The target is the central domain of TFIIS (transcription elongation factor S-II) from Saccharomyces cerevisiae, a protein that helps stalled RNA polymerase II resume transcription.

Target sequence: LRDQVLKALYDVLAKESEHPPQSILHTAKAIESEMNKVNNCDTNEAAYKARYRIIYSNVISKNNPDLKHKIANGDITPEFLATCDAKDLAPAPLKQKIEEIAKQNLYNAQGATIERS

Starting antibody Fv: VH: QVQLQQSGPRLVRPSQTLSLTCAISGDSVSSSISRWSWIRQSPSRGLEWLGRTYYKSRWYNDYAVSVKSRITVNPDTSRNQFTLQLNSVTPEDTALYYCARSTRGRNGILRFYFDYWGQGTLVTVSS VL: QSALTQPASVSGSPGQSITISCTGTSSNIGGYNYVNWYQQHPDKAPKVLLYEVSKRASGVSSRFSGSKSGNTASLTISGLQAEDQADYHCSSNVTYVSFVFGGGTKLTVL

Computed backbone of the complex, before any changes:
């Protein structure tokens, strides 16, 4: 199941992406890993699948065309995707959450950001 | 042949906004295959990508996490140029600023390197 | 400092070969094939030499070659010429739309 979820996440994120395939794969793996961390596929399969459906349906939605761009850019983190309420992926609440995540990431990655930039 | 010509002030005071312009010839800022970036260079940090703007059915922007709260990159299609605005500057923003292009390669494969660069603008942030 | 580590300087004589290293982690070099190399002469903008580890940009001499092993990418310049004296920068595209660069290497041709 986890391999099928990973492939599905990769496929939707890679479609017409501005990022190389290896970067998209890394992002897809990070999302799937966080999903399993929050809801273990072996011990809580129902919650794991429910989280997958929330992410997948919102990524393919025509009502929020920027979502997969923001996921690939890192504006939306795997940790947020694994735990957010479905309503938080709507355009207005998402804009607010992206600003909060950006501030948190800057704090957390000060040393790592310097090393990586 | 593509050429990028930069302009803008070389001295900016702390807390003000750094503004630079990159004029494009030999390509269009709205080209669906071109991506328009700002990159800066300093002795302490080396080369540092700041952000980009590009057109793909609509306008998009991507910004580096380190400057995302302070940066805006805007296209200007009427003048075929794009701009950098970096707010609330400090002496740590002193650097040589470049604009640069990246493109999709043959068959639409995006290339992840910068093939044309502006001449550079040394911007000093000091009182 | 820089996300990718390069030696501060290297030197060689005309006709010799030299190699410039660019070391990172599995998160920026080892896991990716989007390592680029740029040449920068004094007071000029960088110019791309290599992309995707080993592919030469248009008009770049075959004297420039690239490789990657583990977390280290390498630029090799054979048949050194005086005009090769410049700064050399590596870069990689990493997670979250970030172009990370090395600190640069000054090549002196003696």

The site lies mainly on two stretches of helix and loop, Glu16 to Thr27 and Pro65 to Asp75, with Ala102 and Leu106 added from a later helix. Binder residues are marked HC or LC for the heavy or light chain, and unmarked residues belong to the target. Numbering is sequential along each chain. All structures and outcomes here come from computational prediction, and none has been measured.

## Mutant 1: CDR-H2, H3 and L3

With HC K56G + HC F112Y + LC V97P, predicted affinity stays as poor as that of the starting design. The mutations remove a positive charge, add a hydroxyl to an aromatic ring and put proline into a loop. Neither design docks convincingly, so there are no contacts to compare, and the start remains the current lead.

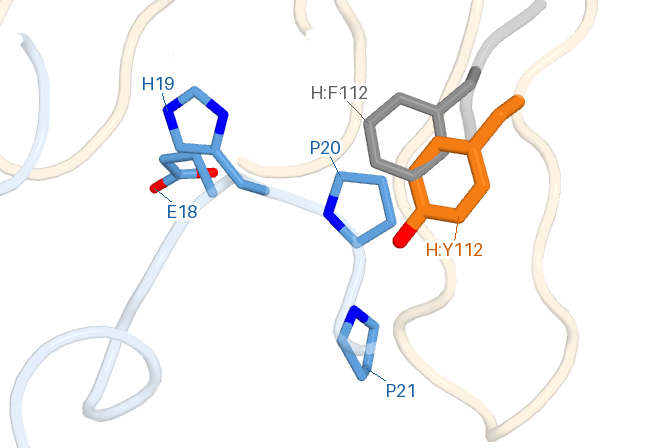
HC F112Y is shown near Glu18, His19, Pro20 and Pro21, with the old side chain gray, the new one orange and target residues blue. In every panel, a dashed line is a polar contact in that particular model; the description keeps to bonds found in a majority of the models.

## Mutant 2: CDR-H3 and L1

HC L110N + LC Y32L is predicted to be neutral for binding. A hydrophobic side chain becomes a polar amide, and an aromatic one becomes aliphatic. The Fv still has no reliable placement on the target, and neither mutation is kept.

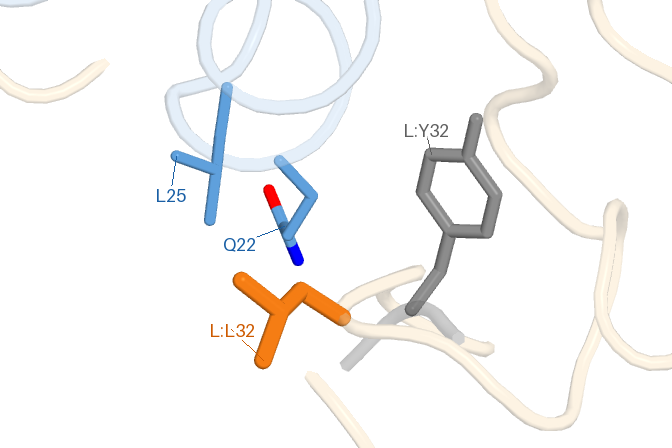
LC Y32L is shown near Gln22 and Leu25, with the old binder laid onto the new pose.

## Mutant 3: CDR-H2

If HC Y54R is introduced, the computed verdict is no change. Trading the ring for a long, positively charged side chain leaves the binding mode unresolved, and the current lead stands.

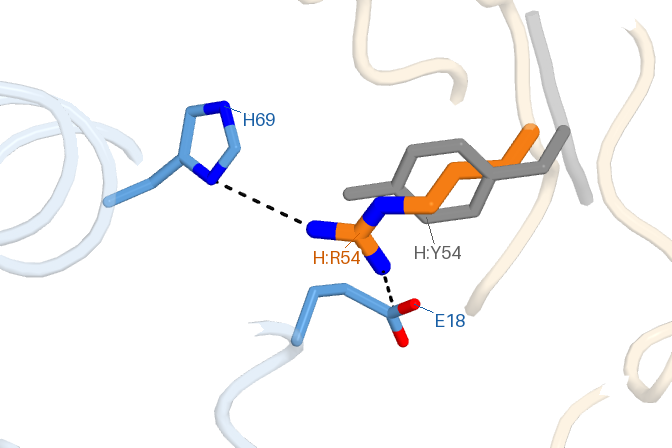
HC Y54R is shown with Glu18 and His69.

## Mutant 4: CDR-H3

Swap in HC R104K + HC F112V and the Fv is expected to bind just as poorly as the current lead. Lysine preserves the charge, while valine removes aromatic surface. With the docking still uncertain, the tie says little about either position, and both mutations are dropped.

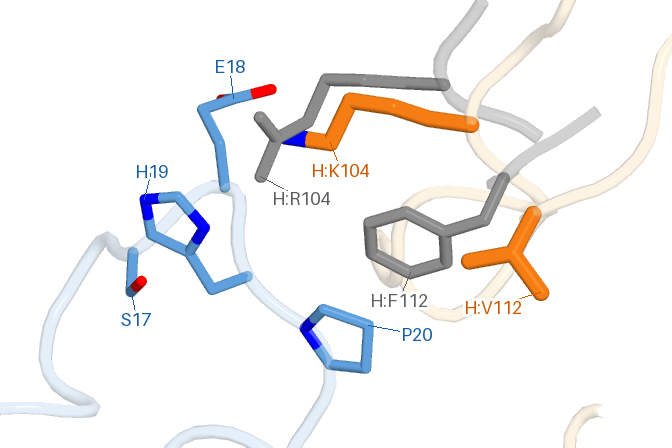
HC R104K + HC F112V is shown with Ser17, Glu18, His19 and Pro20.

## Mutant 5: CDR-L1 and L3

If LC G31E + LC N93Y is introduced, binding is predicted to improve greatly. The Fv now takes up a well-defined position. LC Tyr93 hydrogen-bonds to His19 and Ser23 and rests against Pro20 and Ser23, while LC Glu31 reaches Gln22 from a position that previously had no side chain.

Tyrosine plausibly suits this patch because its ring can cover proline while its hydroxyl finds polar partners beyond the reach of asparagine. The mutations arrive together, however, so they share the credit. Both are carried forward in the current lead.

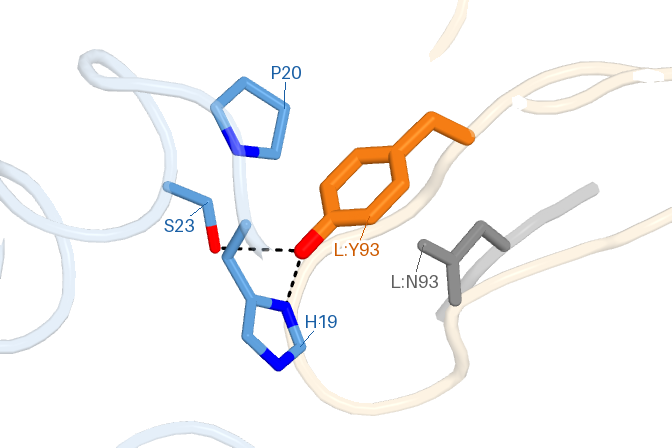
LC N93Y is shown with His19, Pro20 and Ser23.

## Mutant 6: CDR-H2

HC Y60T behaves in the model much like the current lead. Threonine still lies against His69, suggesting that this contact does not require a ring. The HC Asn61 backbone loses its hydrogen bond to His69 and LC Glu31 leaves Gln22, while HC Arg58 gains a hydrogen bond to the Pro65 backbone and HC Lys68 meets Ala102. The mutation is not kept.

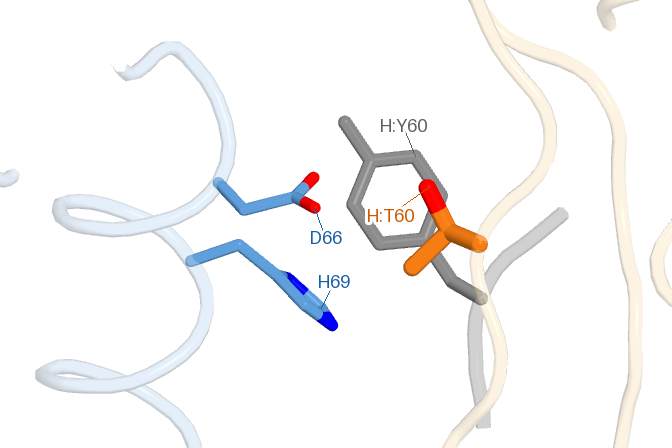
HC Y60T is shown with Asp66 and His69.

## Mutant 7: CDR-H2, H3 and L1

With HC Y60N + HC F112M + LC Y32V, predicted affinity falls sharply. In the current lead, HC Tyr60 contacts His69, HC Phe112 contacts Pro20, and LC Tyr32 covers Pro20, Gln22 and Ser23 while hydrogen-bonding to the Ser23 backbone. The mutant has no dependable docking and is discarded. Loss of the aromatic surface around Pro20 is a reasonable explanation, though no single mutation is isolated.

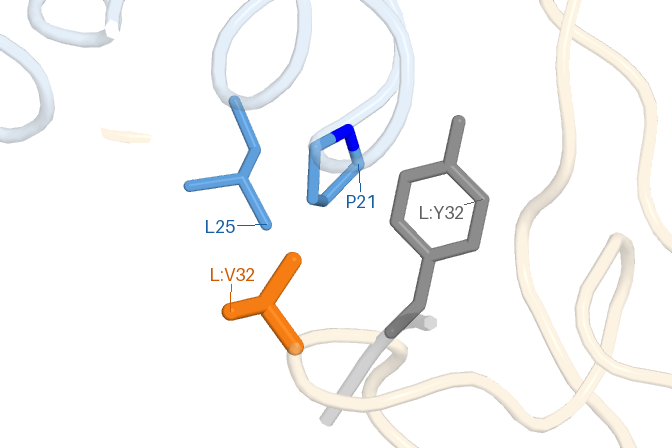
LC Y32V is shown near Pro21 and Leu25, with the old binder laid onto the new pose.

## Mutant 8: CDR-H2 and L1

HC Y54H + HC Y60T + LC Y32N is predicted to be highly detrimental to binding. The replaced tyrosines lie against Glu18, His69 and the Pro20 patch, respectively, and without them the model cannot place the Fv reliably. HC Y60T is tolerated alone, which points to the other two mutations or to a cumulative loss of packing. None is kept.

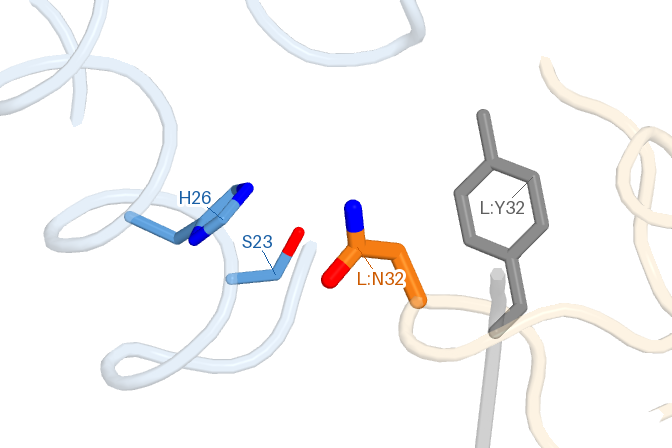
LC Y32N is shown near Ser23 and His26, with the old binder laid onto the new pose.

## Mutant 9: CDR-H2 and L1

For HC K56Y + LC E31G, the computed verdict is severe impairment. HC Lys56 forms a salt bridge with Glu18 and a hydrogen bond to the Glu16 backbone, and LC Glu31 touches Gln22. Tyrosine cannot supply the charge, and glycine has no side chain to offer. Either loss could explain why the docking becomes uncertain, and the current lead stays.

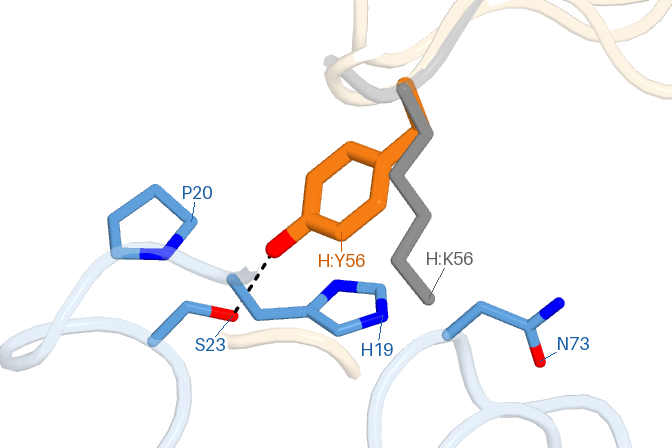
HC K56Y is shown near His19, Pro20, Ser23 and Asn73, with the old binder laid onto the new pose.

## Mutant 10: CDR-H1 and L3

Swap in HC R35H + LC Y96H and the Fv ends up a far weaker binder in the prediction. The salt bridge from HC Arg35 to Glu18 becomes a hydrogen bond from a shorter, mostly neutral histidine. LC His96 stays against Asn73 and Gly74 and bonds to the Gly74 backbone, but lacks the tyrosine's contacts with Thr27 and Ala72.

HC Lys56 and HC Arg104 also lose their hydrogen bonds to the target backbone. Weaker charge pairing and a smaller ring may both contribute, and the pair is dropped.

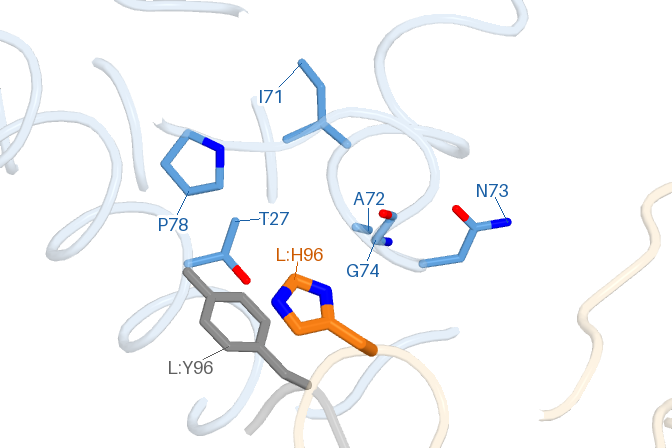
LC Y96H is shown with Thr27, Ala72, Asn73, Gly74 and nearby target residues.

## Mutant 11: CDR-H2

If HC R52G + HC Y54L is introduced, binding is expected to weaken greatly. HC Arg52 only grazes Glu18 in the current lead, while HC Tyr54 lies against it. These modest contacts do not readily explain why the mutant has no clear binding mode. Glycine may loosen the loop or remove useful charge near Glu18, but the two mutations cannot be separated here. Neither is kept.

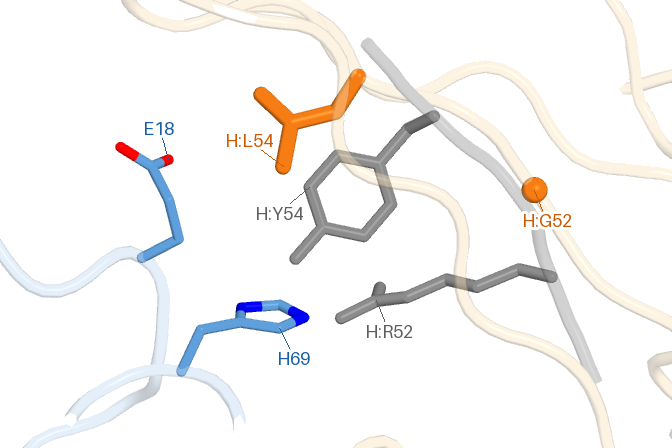
HC R52G + HC Y54L is shown with Glu18 and His69.

## Mutant 12: CDR-H2

HC R58K is modelled as roughly equivalent to the current lead. Like arginine, lysine lies along Pro65 and forms a salt bridge with Asp66, so either long cation seems to serve. HC Arg104 gains contact with Glu16, while HC Asp62 loses Asn73, HC Leu110 loses Pro20 and LC Glu31 loses Gln22. The current lead is unchanged.

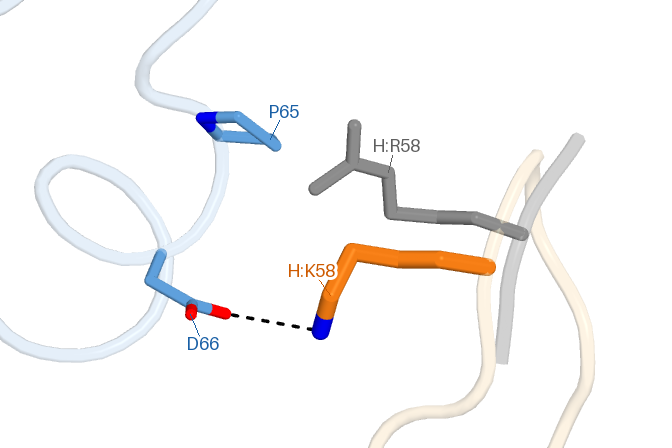
HC R58K is shown with Pro65 and Asp66.

## Mutant 13: CDR-H3 and L3

With HC S102I + LC T95L, predicted affinity is greatly diminished. Neither residue at HC 102 touches the target consistently, and LC Leu95 contacts Ser23 and His26 just as threonine does, so direct contacts do not explain the drop.

The Fv shifts, however. HC Arg104 loses both its salt bridge to Glu18 and its hydrogen bond to the Ser17 backbone, while HC Phe112 comes against Glu18 and His19. Added bulk may disturb how the loops fit together. The pair is not carried forward.

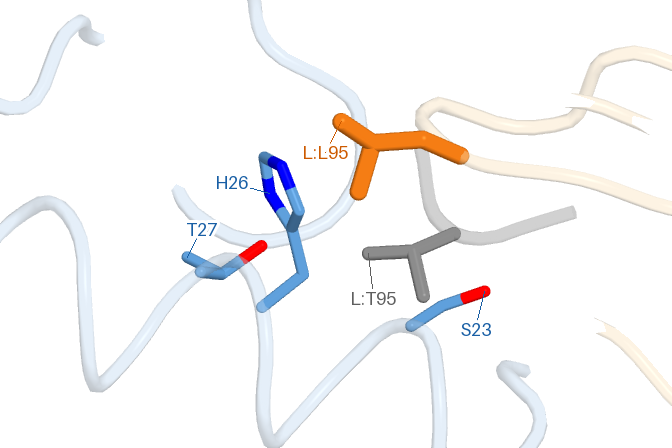
LC T95L is shown with Ser23, His26 and Thr27.

## Mutant 14: CDR-H3

HC R104Y is predicted to be strongly detrimental to binding. Arginine pairs with Glu18 and hydrogen-bonds to the Ser17 backbone, and this one substitution leaves the Fv without a trustworthy placement. A flexible, charged side chain with several donors appears to fit this target loop much better than a neutral ring. Arginine stays.

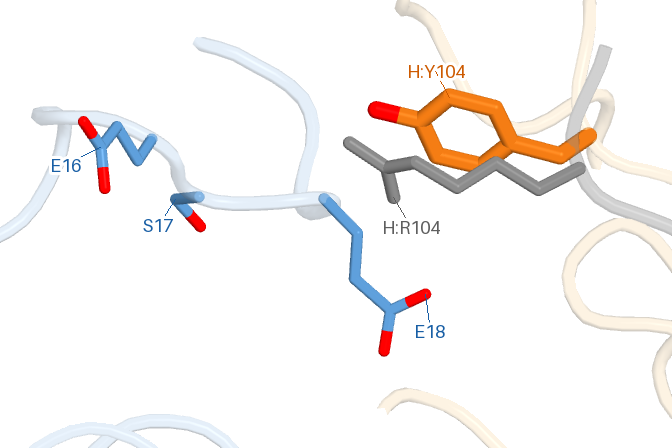
HC R104Y is shown with Glu16, Ser17 and Glu18.

## Mutant 15: CDR-H1 and H2

If HC R35K + HC Y54L is introduced, the predicted verdict is impairment. HC Lys35 preserves the salt bridge to Glu18, but HC Leu54 fails to keep the tyrosine's contact with that residue. HC Arg104 loses its bond to the Ser17 backbone and HC Leu110 leaves His19, although HC Tyr60 gains a hydrogen bond to Asp66. Preserving charge is apparently not enough when the fit around Glu18 changes. Either mutation could be responsible, and the current lead stands.

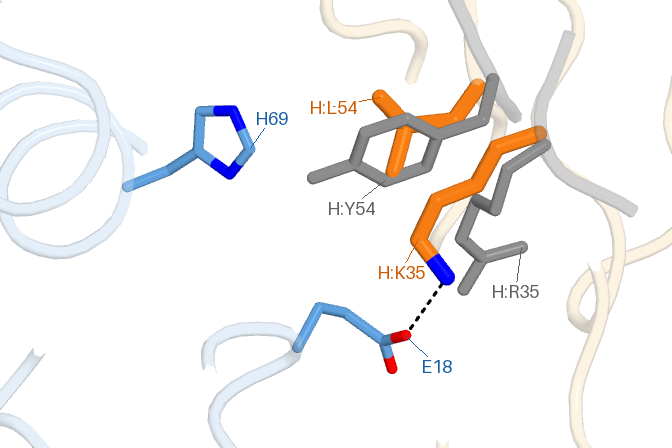
HC R35K + HC Y54L is shown with Glu18 and His69.

## Mutant 16: CDR-L3

Swap in LC T95L alone and the Fv is predicted to bind slightly more strongly. Threonine contacts Ser23 and His26, whereas leucine here contacts only Ser23, so the contacts do not account for the small gain. The result does suggest that the loss in mutant 13 comes from HC S102I, alone or in combination with the leucine. LC T95L joins the current lead.

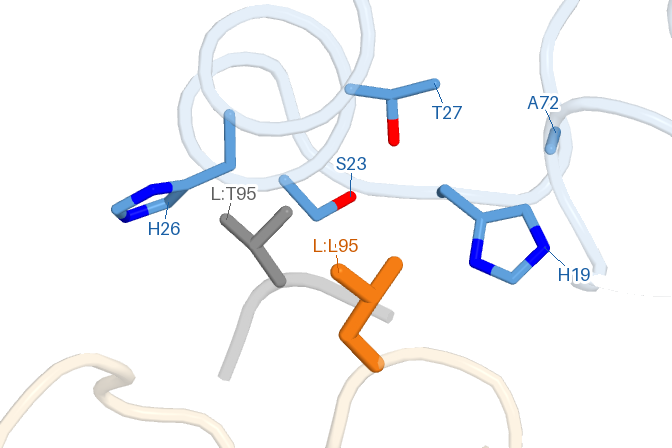
LC T95L is shown with His19, Ser23, His26, Thr27 and Ala72.

## Mutant 17: CDR-H2 and L3

If HC Y54L + HC R58K + LC S98F is introduced, binding is predicted to improve. LC Ser98 has no consistent partner on the target, whereas phenylalanine reaches Glu18, His19 and Asn73. HC Leu54 stays against Glu18 but gives up the hydrogen bond to His69 that tyrosine makes in the current lead. HC Arg58 contacts only Pro65 in that design, and lysine adds a salt bridge to Asp66.

Elsewhere, HC Arg52 now pairs with Glu18 and LC Tyr96 hydrogen-bonds to Thr27, while the HC Asn61 backbone releases His69. The new ring may fill space that serine leaves empty, but its contribution is not isolated. HC Y54L also appears in two weaker mutants, so its effect may depend on its neighbours. All three mutations are carried forward.

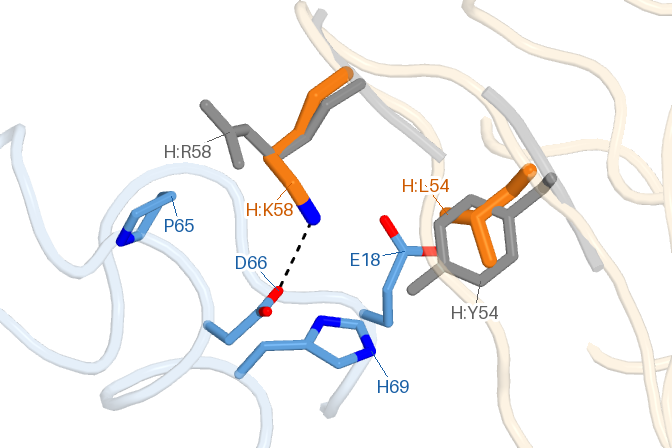
HC Y54L + HC R58K is shown with Glu18, Pro65, Asp66 and His69.

## Mutant 18: CDR-L3

LC V94A behaves in the prediction about the same as the current lead. Neither valine nor alanine engages the target steadily, which may explain the tolerance. New contacts appear elsewhere, from HC Lys68 to Ala102, from HC Arg104 to Glu16 and between the backbones of LC Gln1 and target Ile114, but they bring no clear gain. The mutation is not kept.

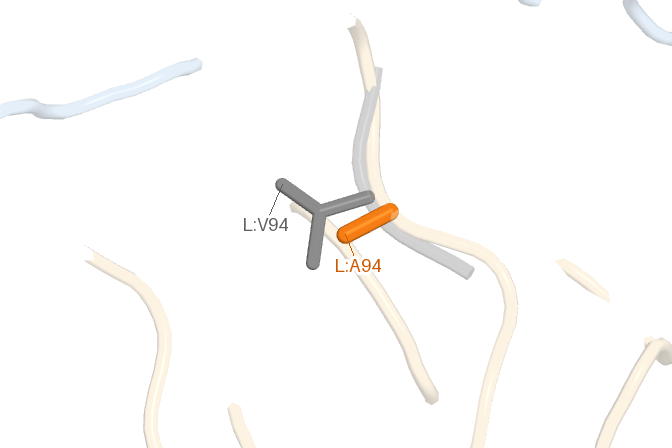
LC V94A is shown, with no target residue close enough to be drawn.

## The best design and what the target favors

The best design is mutant 17, which is predicted to bind far better than the start. It carries HC Y54L + HC R58K + LC G31E + LC N93Y + LC T95L + LC S98F.

Final sequence: VH: QVQLQQSGPRLVRPSQTLSLTCAISGDSVSSSISRWSWIRQSPSRGLEWLGRTLYKSKWYNDYAVSVKSRITVNPDTSRNQFTLQLNSVTPEDTALYYCARSTRGRNGILRFYFDYWGQGTLVTVSS VL: QSALTQPASVSGSPGQSITISCTGTSSNIGEYNYVNWYQQHPDKAPKVLLYEVSKRASGVSSRFSGSKSGNTASLTISGLQAEDQADYHCSSYVLYVFFVFGGGTKLTVL

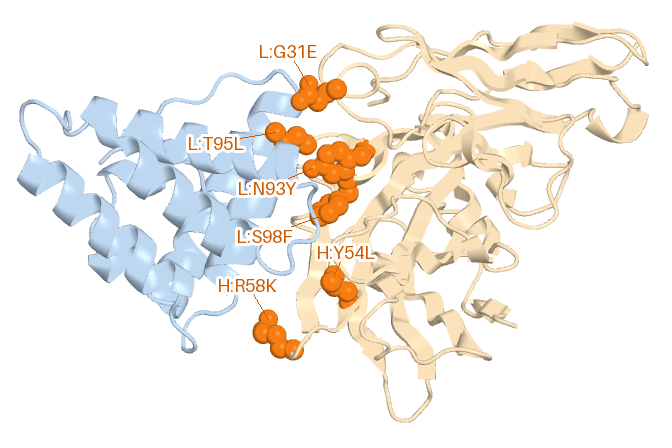
The final complex is shown with the target pale blue, the binder pale orange and the side chains that differ from the start as orange spheres.

The predictions favor positive charge around Glu18. HC Arg35, HC Arg52, HC Lys56 and HC Arg104 all form salt bridges with it, and the last two also hold the neighbouring backbone. The evidence is most direct for HC Arg104, the only one of them mutated alone. HC Leu54, HC Leu110 and LC Phe98 supply nonpolar packing around the same glutamate.

Around Pro20 and Ser23, the models favor aromatic side chains. HC Phe112, LC Tyr32, LC Tyr34 and LC Tyr93 surround the proline, and LC Tyr32 and LC Tyr93 also hydrogen-bond to Ser23. Alongside them, LC Glu31 bonds to Gln22, LC Leu95 lies against Ser23 and His26, and LC Tyr96 spans from Thr27 to Ala72, Asn73 and Gly74. The second stretch of the site takes complementary polar groups: a long cation at HC 58 for Asp66, framework HC Asp62 for His69 and Asn73, and framework HC Lys68 for Asp75.

Predicted binding tolerates threonine at HC 60, lysine or arginine at HC 58 and alanine at LC 94. The changes to avoid, judged mostly from combined mutations, are removing positive charge near Glu18, replacing the rings around Pro20, shrinking LC Tyr96 and adding branched bulk at HC 102, even though that position makes no steady contact with the target.